# Edits to a minibinder against a DUF1036 protein

A site that mixes exposed strand backbone, aromatic rings and charged side chains poses several chemical problems at once. A binder must align hydrogen bonds with the backbone, fit against the rings, and compensate for the water it strips from charged groups. Here such a site belongs to a DUF1036 domain-containing protein from Anaerobiospirillum, and its partner is a 91-residue minibinder. Every structure and binding outcome described here is predicted by computation, and none is measured.

Target sequence, possibly a single domain of the protein: MSKKSITAALALGVASLSFNAQALVLDCKNVAQVPIAVAVSYLDYDGKTWLVEGWYNFEPGEHAKIDLDSTNNIFYIYGEFQEGSEVSGGNGSLNLPIYYRTFKYVQGQNALQADKNVNFVRGVASNGVAEIAFGPLQSEAPQPPQGQPAPQAPRQ

Starting binder: MSEPERIHAEIREVIRRNGLPPKAYRRRDRYYLAFPLGLTEAEREAALERFVEETDLPVERVEDLGPIARRAEPDDEGLSGVYYVYRLVLG

The two are predicted to dock like this:
Amino acid sequence: MSKKSITAALALGVASLSFNAQALVLDCKNVAQVPIAVAVSYLDYDGKTWLVEGWYNFEPGEHAKIDLDSTNNIFYIYGEFQEGSEVSGGNGSLNLPIYYRTFKYVQGQNALQADKNVNFVRGVASNGVAEIAFGPLQSEAPQPPQGQPAPQAPRQ
Amino acid sequence: MSEPERIHAEIREVIRRNGLPPKAYRRRDRYYLAFPLGLTEAEREAALERFVEETDLPVERVEDLGPIARRAEPDDEGLSGVYYVYRLVLG
Repeated sequence: MSKKSITAALALGVASLSFNAQALVLDCKNVAQVPIAVAVSYLDYDGKTWLVEGWYNFEPGEHAKIDLDSTNNIFYIYGEFQEGSEVSGGNGSLNLPIYYRTFKYVQGQNALQADKNVNFVRGVASNGVAEIAFGPLQSEAPQPPQGQPAPQAPRQ
Repeated sequence: MSEPERIHAEIREVIRRNGLPPKAYRRRDRYYLAFPLGLTEAEREAALERFVEETDLPVERVEDLGPIARRAEPDDEGLSGVYYVYRLVLG
């Protein structure tokens, strides 16, 4: 393997490195006990067109990458677990139509009547890579046990 | 038929006529072999070696991409879910 010689030559000759046909990777893990279907929105290589597409299916425990043809670190992601709970919302979220079939469309153009309008979560990759977990671990970083007040008991 | 479509069809034909386990997919002018996750590394590598031996395509190298989630598309032969994927880089 002679990657070093190729890389060295390109590093000297290419001041504006980087235009890579495969640049945005969402490194995803389903840490829940149920399957999830995932839709994404990303800026196409033209730097102008936001694409929206579904569905990427992850079984419980699966860890896999979604490769997107984008050089932009900003993306939007929505997940729907088989039991109906959602990965959605948050600051900077984007409301977009989805369809209960495979789909890919240009944001803002002639969307057919949506099956549902949902709030995609805004994500920001670092150097073209984002690490994402779906399920309880995604929303709760490990925390030290808190000798906290007892959880509020259900009321009558 | 565009050249990427012709190359893709040839990849599919090599797979079909040799009974190889992966399914092929394409993105623009990039070509991929997607293996079921149940196969071992040795089984995948044997299939790749056989593919390279049987194709007339100018395979320069094969890149191991690991587990990739695939979106369902009509022309991907129902490839939905997670597969172990390699990219075929042509000369």

In the starting model, the binder's third strand runs alongside a target strand, with binder Leu65, Pro67 and Ala69 making backbone hydrogen bonds to target Lys65. Just beyond that strand, binder Arg71 lies against target Glu53, Gly54, Trp55, Tyr56 and Lys104. Elsewhere, binder Arg27, Arg28 and Arg30 meet an acidic patch around target Asp69.

Each design is built on and compared with the current lead, the best design so far, which at first is the starting binder. All edits are to the binder.

## The loop after the third strand

Design 1 is Arg71→Trp + Ala72→Val. Besides its packing contacts, Arg71 hydrogen-bonds to target Thr102 and the backbone of target Phe103, while the backbone of Ala72 also bonds to Thr102. Computed binding goes down sharply. The binder can no longer be placed reliably, so its new contacts are unknown. A rigid indole or a branched valine may fit this loop poorly, but their effects cannot be separated.

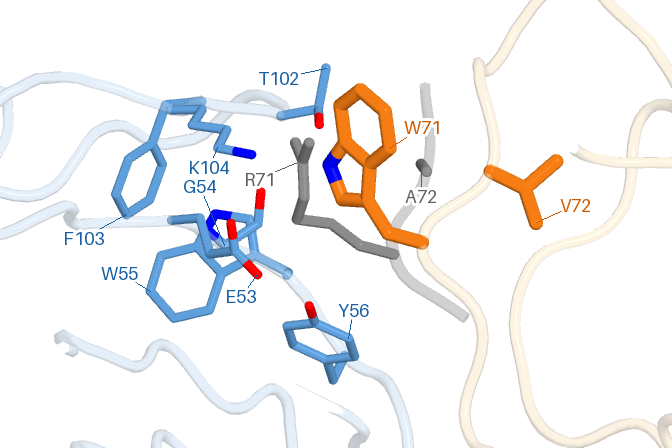
Arg71→Trp + Ala72→Val is overlaid on the earlier pose near target Trp55, Tyr56 and Thr102, with old side chains gray, new ones orange and target residues blue. Dashes in these pictures mark polar contacts in a single prediction; the text counts only contacts that most of the models share.

Design 2, Arg70→Phe + Arg71→Ile, replaces the same loop arginine and its neighbor on the strand, which only grazes target Trp55 and Tyr56. The result is a large drop in computed binding, with no dependable model of the complex. Isoleucine branches close to the backbone and may be unable to follow arginine's path across the target.

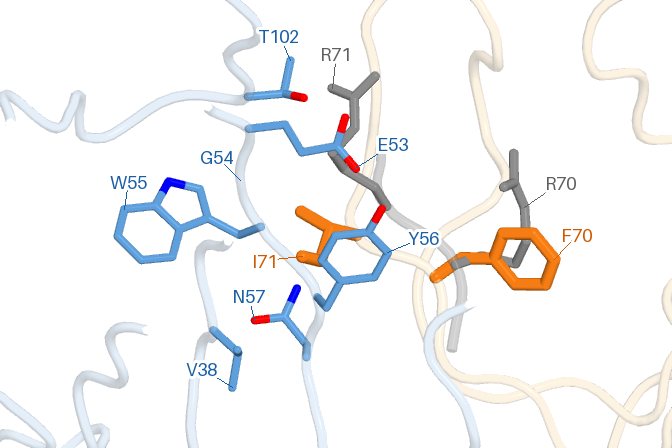
Arg70→Phe + Arg71→Ile is overlaid on the earlier pose beside target Glu53, Trp55 and Tyr56.

In design 3, Arg71→Leu + Val82→Tyr, the loop edit accompanies one on the fourth strand, where Val82 rests against target Glu62 and Ala64. Computed binding goes far down, and the docking becomes uncertain. Tyrosine may be too large for the valine's place, although this pair alone cannot show which edit is responsible.

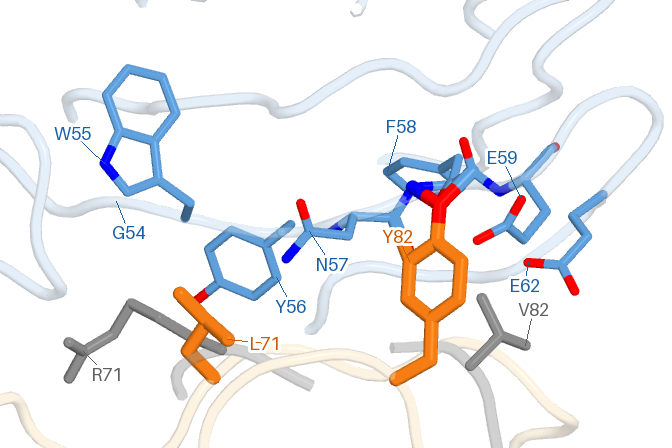
Arg71→Leu + Val82→Tyr is shown with target Trp55, Tyr56, Phe58 and Glu62.

Design 4 combines Ile68→Thr + Arg70→Glu + Arg71→Glu, reversing the charge of both arginines near target Tyr56 and changing a residue that leans on target Lys65. Computed binding falls steeply, and no trustworthy pose emerges. One plausible contribution is repulsion between the new Glu71 and target Glu53.

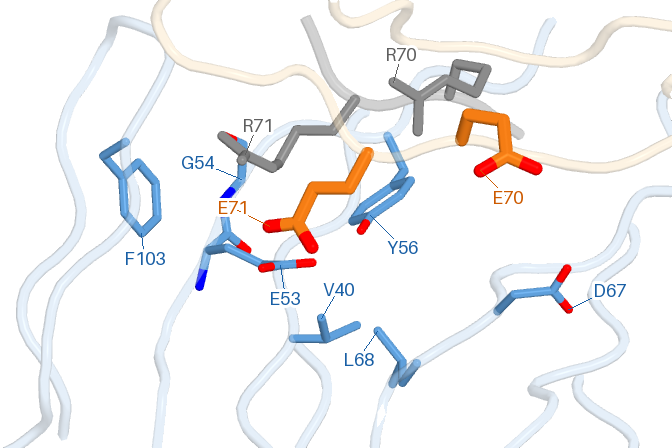
Arg70→Glu + Arg71→Glu is overlaid on the earlier pose near target Glu53, Tyr56 and Phe103.

## The acidic patch and the neighboring strand

Design 5 is Arg27→Gly + Arg28→Glu. Both arginines form salt bridges to target Asp69; Arg27 also bonds to the backbone of target Asp67, and Arg28 pairs with target Asp44. Computed binding goes down by a wide margin. Neither new residue holds a contact, and binder Arg30 loses its own bridge to Asp69, although Val82 gains target Phe58. The acidic patch appears to need positive partners.

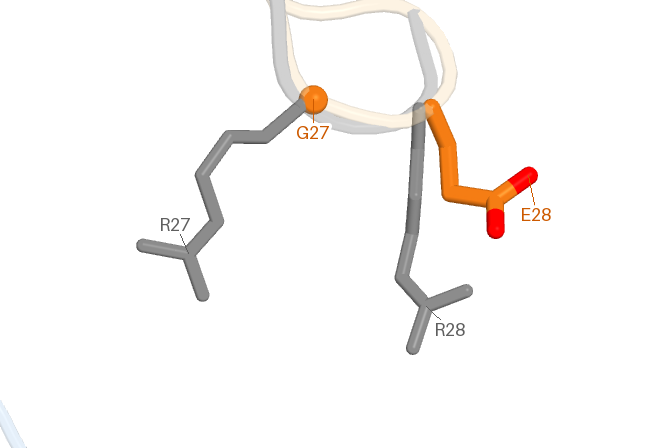
Arg27→Gly + Arg28→Glu is shown with the old binder overlaid on the new pose and no target residue near enough to draw.

Design 6, Ile68→Phe + Arg70→Tyr, puts aromatic rings where the binder touches target Lys65 and brushes target Trp55 and Tyr56. Computed binding drops heavily. With no reliable placement of the binder, crowding along the paired strands is only a possible explanation.

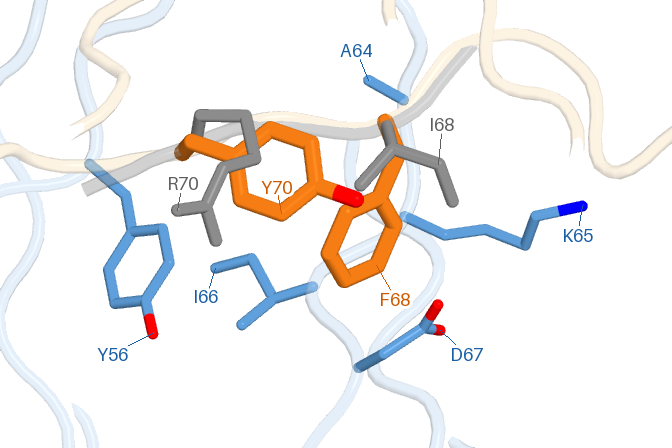
Ile68→Phe + Arg70→Tyr is overlaid on the earlier pose beside target Tyr56, Lys65 and Asp67.

Design 7, Arg28→Gly + Ile68→Phe, removes the side chain that bridges target Asp44 and Asp69 and repeats the edit beside target Lys65. Computed binding goes down. In a shifted pose, Gly28 has no lasting contact, Phe68 lies against target Lys65 and Asp67, and binder Arg27 gains a salt bridge to Asp67. Phenylalanine can thus be accommodated, and the missing Arg28 bridges are a likely cost.

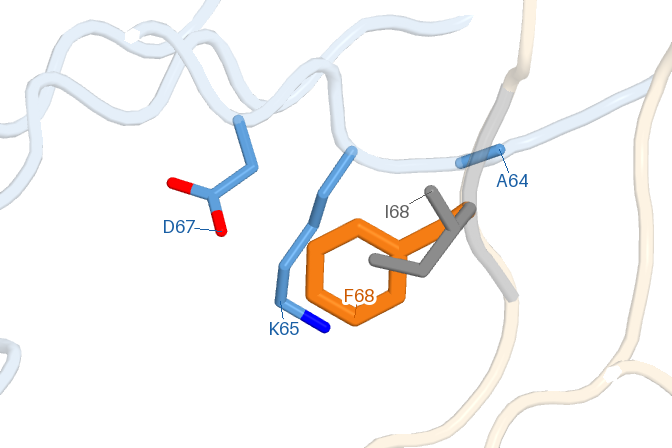
Ile68→Phe is shown with target Ala64, Lys65 and Asp67.

Design 8 is Arg27→Lys + Leu39→Met. Arg27 engages target Asp69 and the backbone of target Asp67, whereas Leu39 sits in a loop with no regular target contact. Computed binding goes up, and this design becomes the current lead. Lys27 keeps the salt bridge and hydrogen bond, consistent with either basic residue suiting the patch, while Met39 stays off the target. The contacts do not explain the gain.

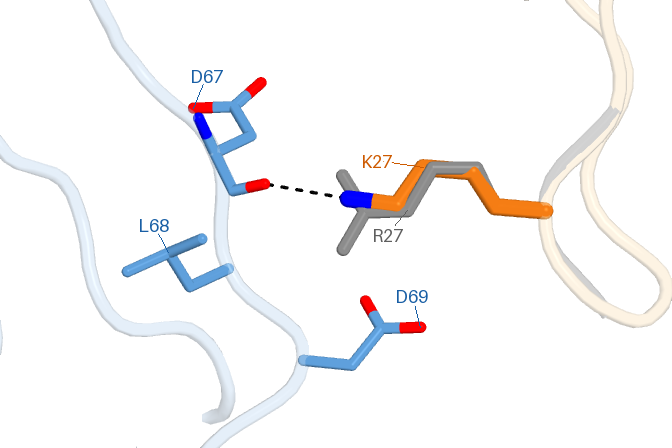
Arg27→Lys is shown near target Asp67, Leu68 and Asp69, with the old binder overlaid on the new pose.

## The margins of the interface

Design 9 makes the edits Thr55→Asn + Glu60→Asp. Loop residue Thr55 has no persistent target contact, and Glu60, on the third strand, just reaches target Ile6. Computed binding declines. Neither new residue engages the target, the pose moves, and binder Val82 picks up target Phe58. These changes offer no clear cause.

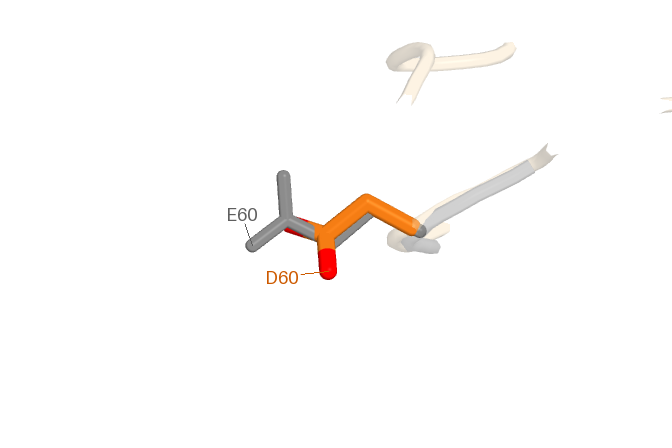
Glu60→Asp is shown with the old binder overlaid on the new pose and no target residue within drawing range.

In design 10, Arg28→His + Leu48→Pro, the arginine being replaced bridges target Asp44 and Asp69 and rests on target Tyr45, while Leu48 lies off the target in the second helix. Computed binding goes down. His28 only skims Asp69 in a shifted pose, where binder Val82 again meets target Phe58. Histidine is shorter than arginine and mostly neutral, which probably weakens the pairing; proline may also disturb the helix.

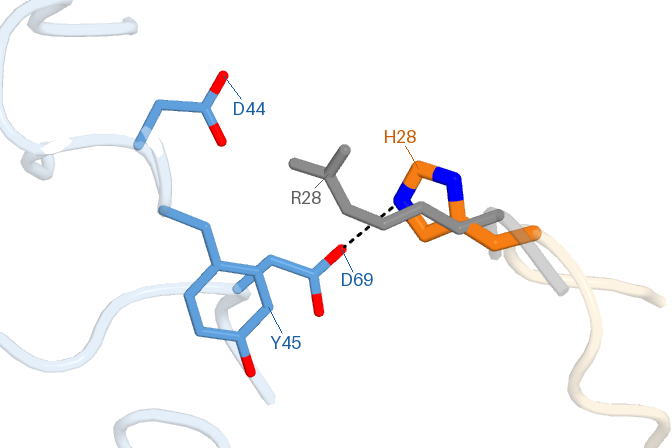
Arg28→His is shown with target Asp44, Tyr45 and Asp69.

Design 11, Glu45→Arg + Val82→Ala, alters a helix residue without a target partner and the valine touching target Glu62 and Ala64. The pair lowers computed binding. Ala82 keeps Glu62 but loses Ala64, and the binder moves, suggesting that a methyl group underfills this space. An effect of Arg45 cannot be excluded.

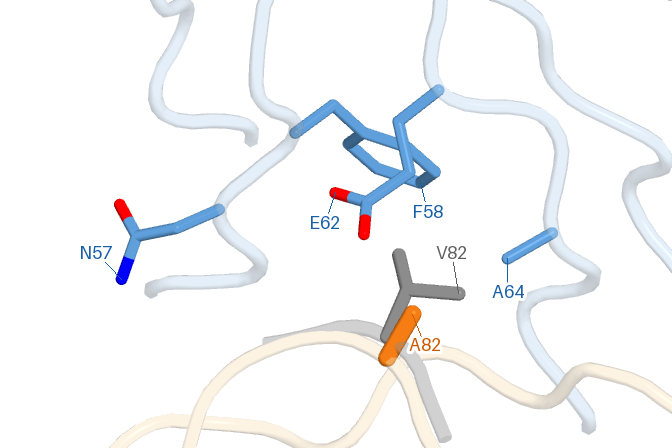
Val82→Ala is shown with target Asn57, Phe58, Glu62 and Ala64.

## The paired strands and the aromatic surface

Design 12 is Val62→Met + Arg71→Val. Val62, on the third strand, has no stable target contact; in the current lead, Arg71 adds a salt bridge with target Glu53 to its packing. Computed binding goes down sharply. The pose shifts, and Met62 grazes target Ala9 and Leu10. Val71 retains target Gly54, Trp55 and Tyr56 but loses Glu53, Phe103 and Lys104. Binder Ala72 loses its bond to target Thr102, and binder Glu73 approaches the like-charged Glu53. Valine may be too short, or branch too early, to seat the loop.

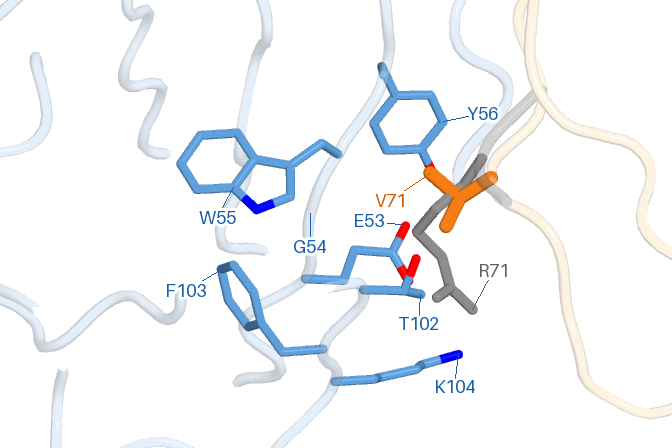
Arg71→Val is shown with target Glu53 through Tyr56 and Thr102 through Lys104.

Design 13, Val62→Lys + Ala69→Met, changes the same noncontacting valine and an alanine that touches target Phe58 while pairing with the backbone of target Lys65. A large fall in computed binding follows. Lys62 finds no partner. Met69 keeps the backbone bond and contacts target Tyr56 and Phe58, but the pose changes: binder Arg71 leaves target Gly54 and Trp55, and Ala72 loses target Thr102. The longer side chain probably pushes the adjoining loop out of place.

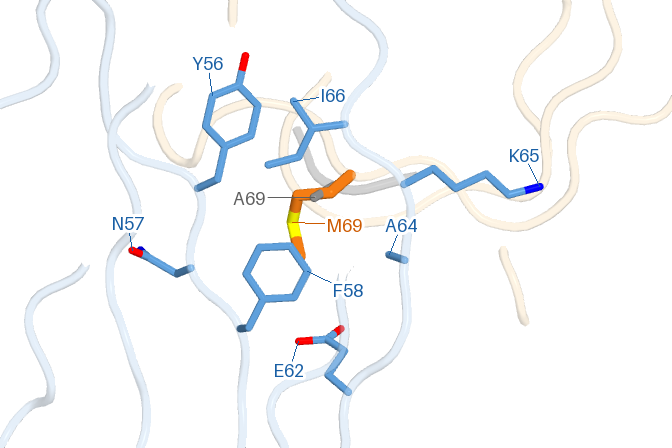
Ala69→Met is shown with target Tyr56, Phe58, Ala64 and Lys65.

Design 14 combines Glu49→Pro + Glu54→Gln + Ile68→Glu. Both original glutamates are in the second helix, clear of the target, and Ile68 lies on target Lys65. Computed binding is essentially unchanged, so the current lead stays. Glu68 still contacts Lys65 but sits near the negative target Asp67, so attraction and repulsion may offset each other. Binder Ser80 gains a bond to the backbone of target Trp55, and Val82 reaches target Phe58.

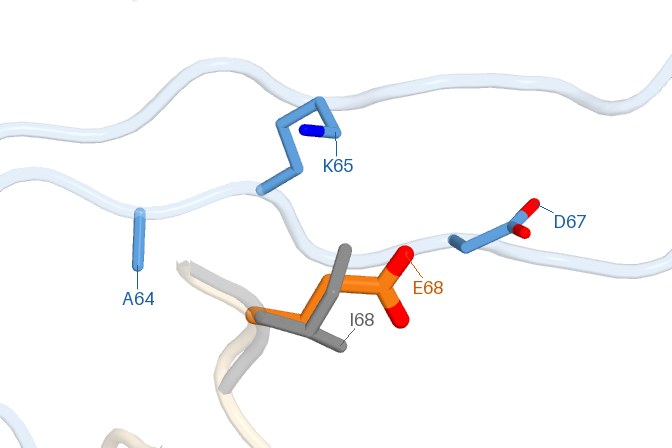
Ile68→Glu is shown with target Ala64, Lys65 and Asp67.

Design 15 is Pro67→Lys + Arg71→Leu. Pro67 touches target Ala64 and pairs with the backbone of target Lys65, while Arg71 spans the surface between target Glu53 and Lys104. Computed binding goes up, making this the current lead. Lys67 preserves proline's contacts. Leu71 covers target Glu53 through Tyr56, giving up arginine's polar bonds but also its like-charge approach to Lys104, and binder Ala72 gains a backbone bond with target Trp55. Lysine may suit a strand better than proline, though neither edit is isolated. Leucine's acceptance here points to Tyr82 as the likelier problem in design 3.

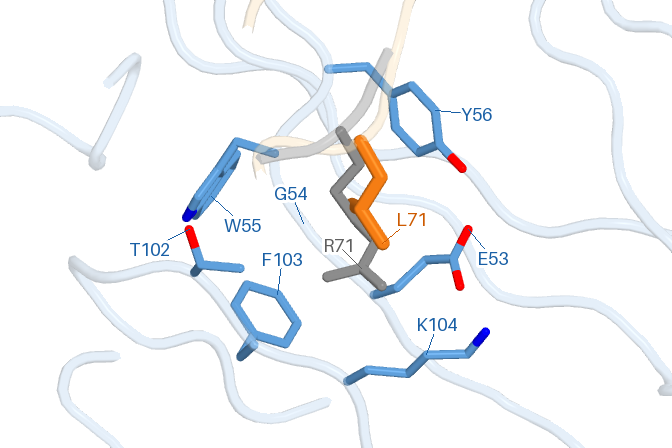
Arg71→Leu is shown with target Glu53, Gly54, Trp55, Tyr56 and Lys104.

Design 16, Lys23→Tyr + Leu71→Arg + Glu77→Asp, returns arginine to the place where leucine covers target Glu53 through Tyr56. The other positions, in the first strand and a loop, have no steady partners. Computed binding rises, and all three edits pass into the current lead. Arg71 keeps leucine's contacts, adds target Lys104, and bonds to the backbones of target Gly54 and Phe103. In the shifted pose, binder Ala69 gains target Tyr56 and Val82 gains target Phe58, while binder Ala72 and Ser80 lose bonds to target Trp55 and Asn57, respectively. Arginine's reach and hydrogen-bond donors plausibly help, but Tyr23 and Asp77, though still off the target, may contribute indirectly.

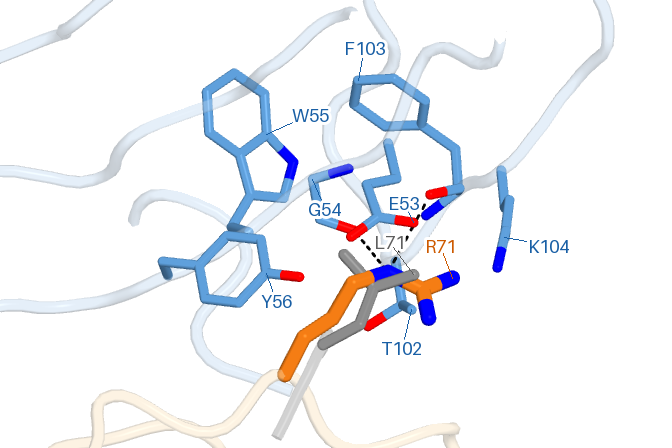
Leu71→Arg is shown with target Gly54, Trp55, Tyr56, Phe103 and Lys104.

Design 17 is Glu49→Ser + Ala69→Ile. Glu49 lacks a target partner, and Ala69 sits against target Tyr56 and Phe58. Computed binding goes far down. Ser49 brushes target Ile6, while Ile69 keeps alanine's contacts and adds target Asn57, Ala64 and Ile66. The binder shifts, however, separating its Arg71, Pro74 and Val82 from target Lys104, Thr102 and Phe58, respectively. As with methionine, bulk at position 69 seems to gain local contact at the expense of the surrounding interface.

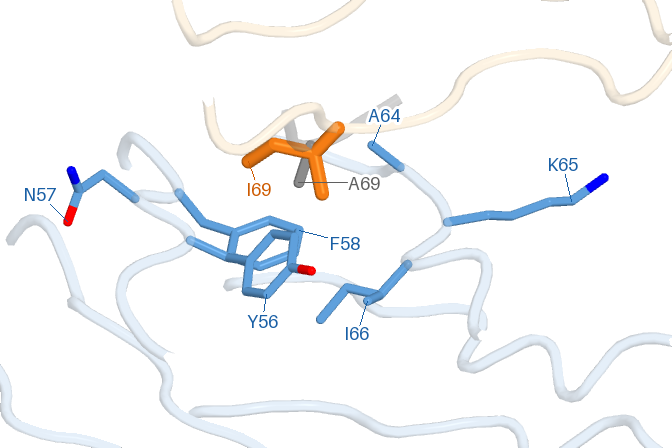
Ala69→Ile is shown with target Tyr56, Asn57, Phe58, Ala64 and Ile66.

## The interface as a whole

Design 16 is the best overall, with computed binding far above that of the start. It carries Lys23→Tyr + Arg27→Lys + Leu39→Met + Pro67→Lys + Glu77→Asp, and its interface is predicted with confidence.

Final binder: MSEPERIHAEIREVIRRNGLPPYAYRKRDRYYLAFPLGMTEAEREAALERFVEETDLPVERVEDLGKIARRAEPDDDGLSGVYYVYRLVLG

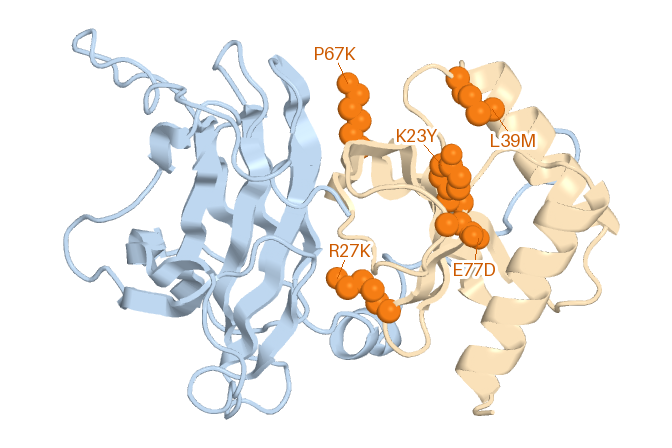
The final complex is shown with the target pale blue, the binder pale orange and side chains that differ from the start as orange spheres.

The predictions favor a binder strand that hydrogen-bonds to target Lys65 through the backbones of positions 65, 67 and 69. Lysine serves at 67, and a small alanine is preferred at 69, facing target Tyr56 and Phe58; designs with methionine or isoleucine there fare much worse. Position 68 keeps isoleucine but appears to tolerate glutamate. At 82, a medium-sized hydrophobic valine is favored over alanine or tyrosine.

At binder position 71, the models favor a side chain that extends across target Glu53 through Tyr56. Leucine can do this, and arginine also reaches the backbone of target Phe103. Designs with valine, isoleucine, tryptophan or glutamate there all lose much computed binding.

Around target Asp44, Asp67 and Asp69, the predictions favor basic residues at binder positions 27, 28 and 30, and disfavor trading Arg28 for glycine, histidine or glutamate. Because every design combines edits, these preferences remain inferences. Together they favor keeping positive charge at the acidic patch and avoiding bulk that displaces the paired strand and its adjoining loop.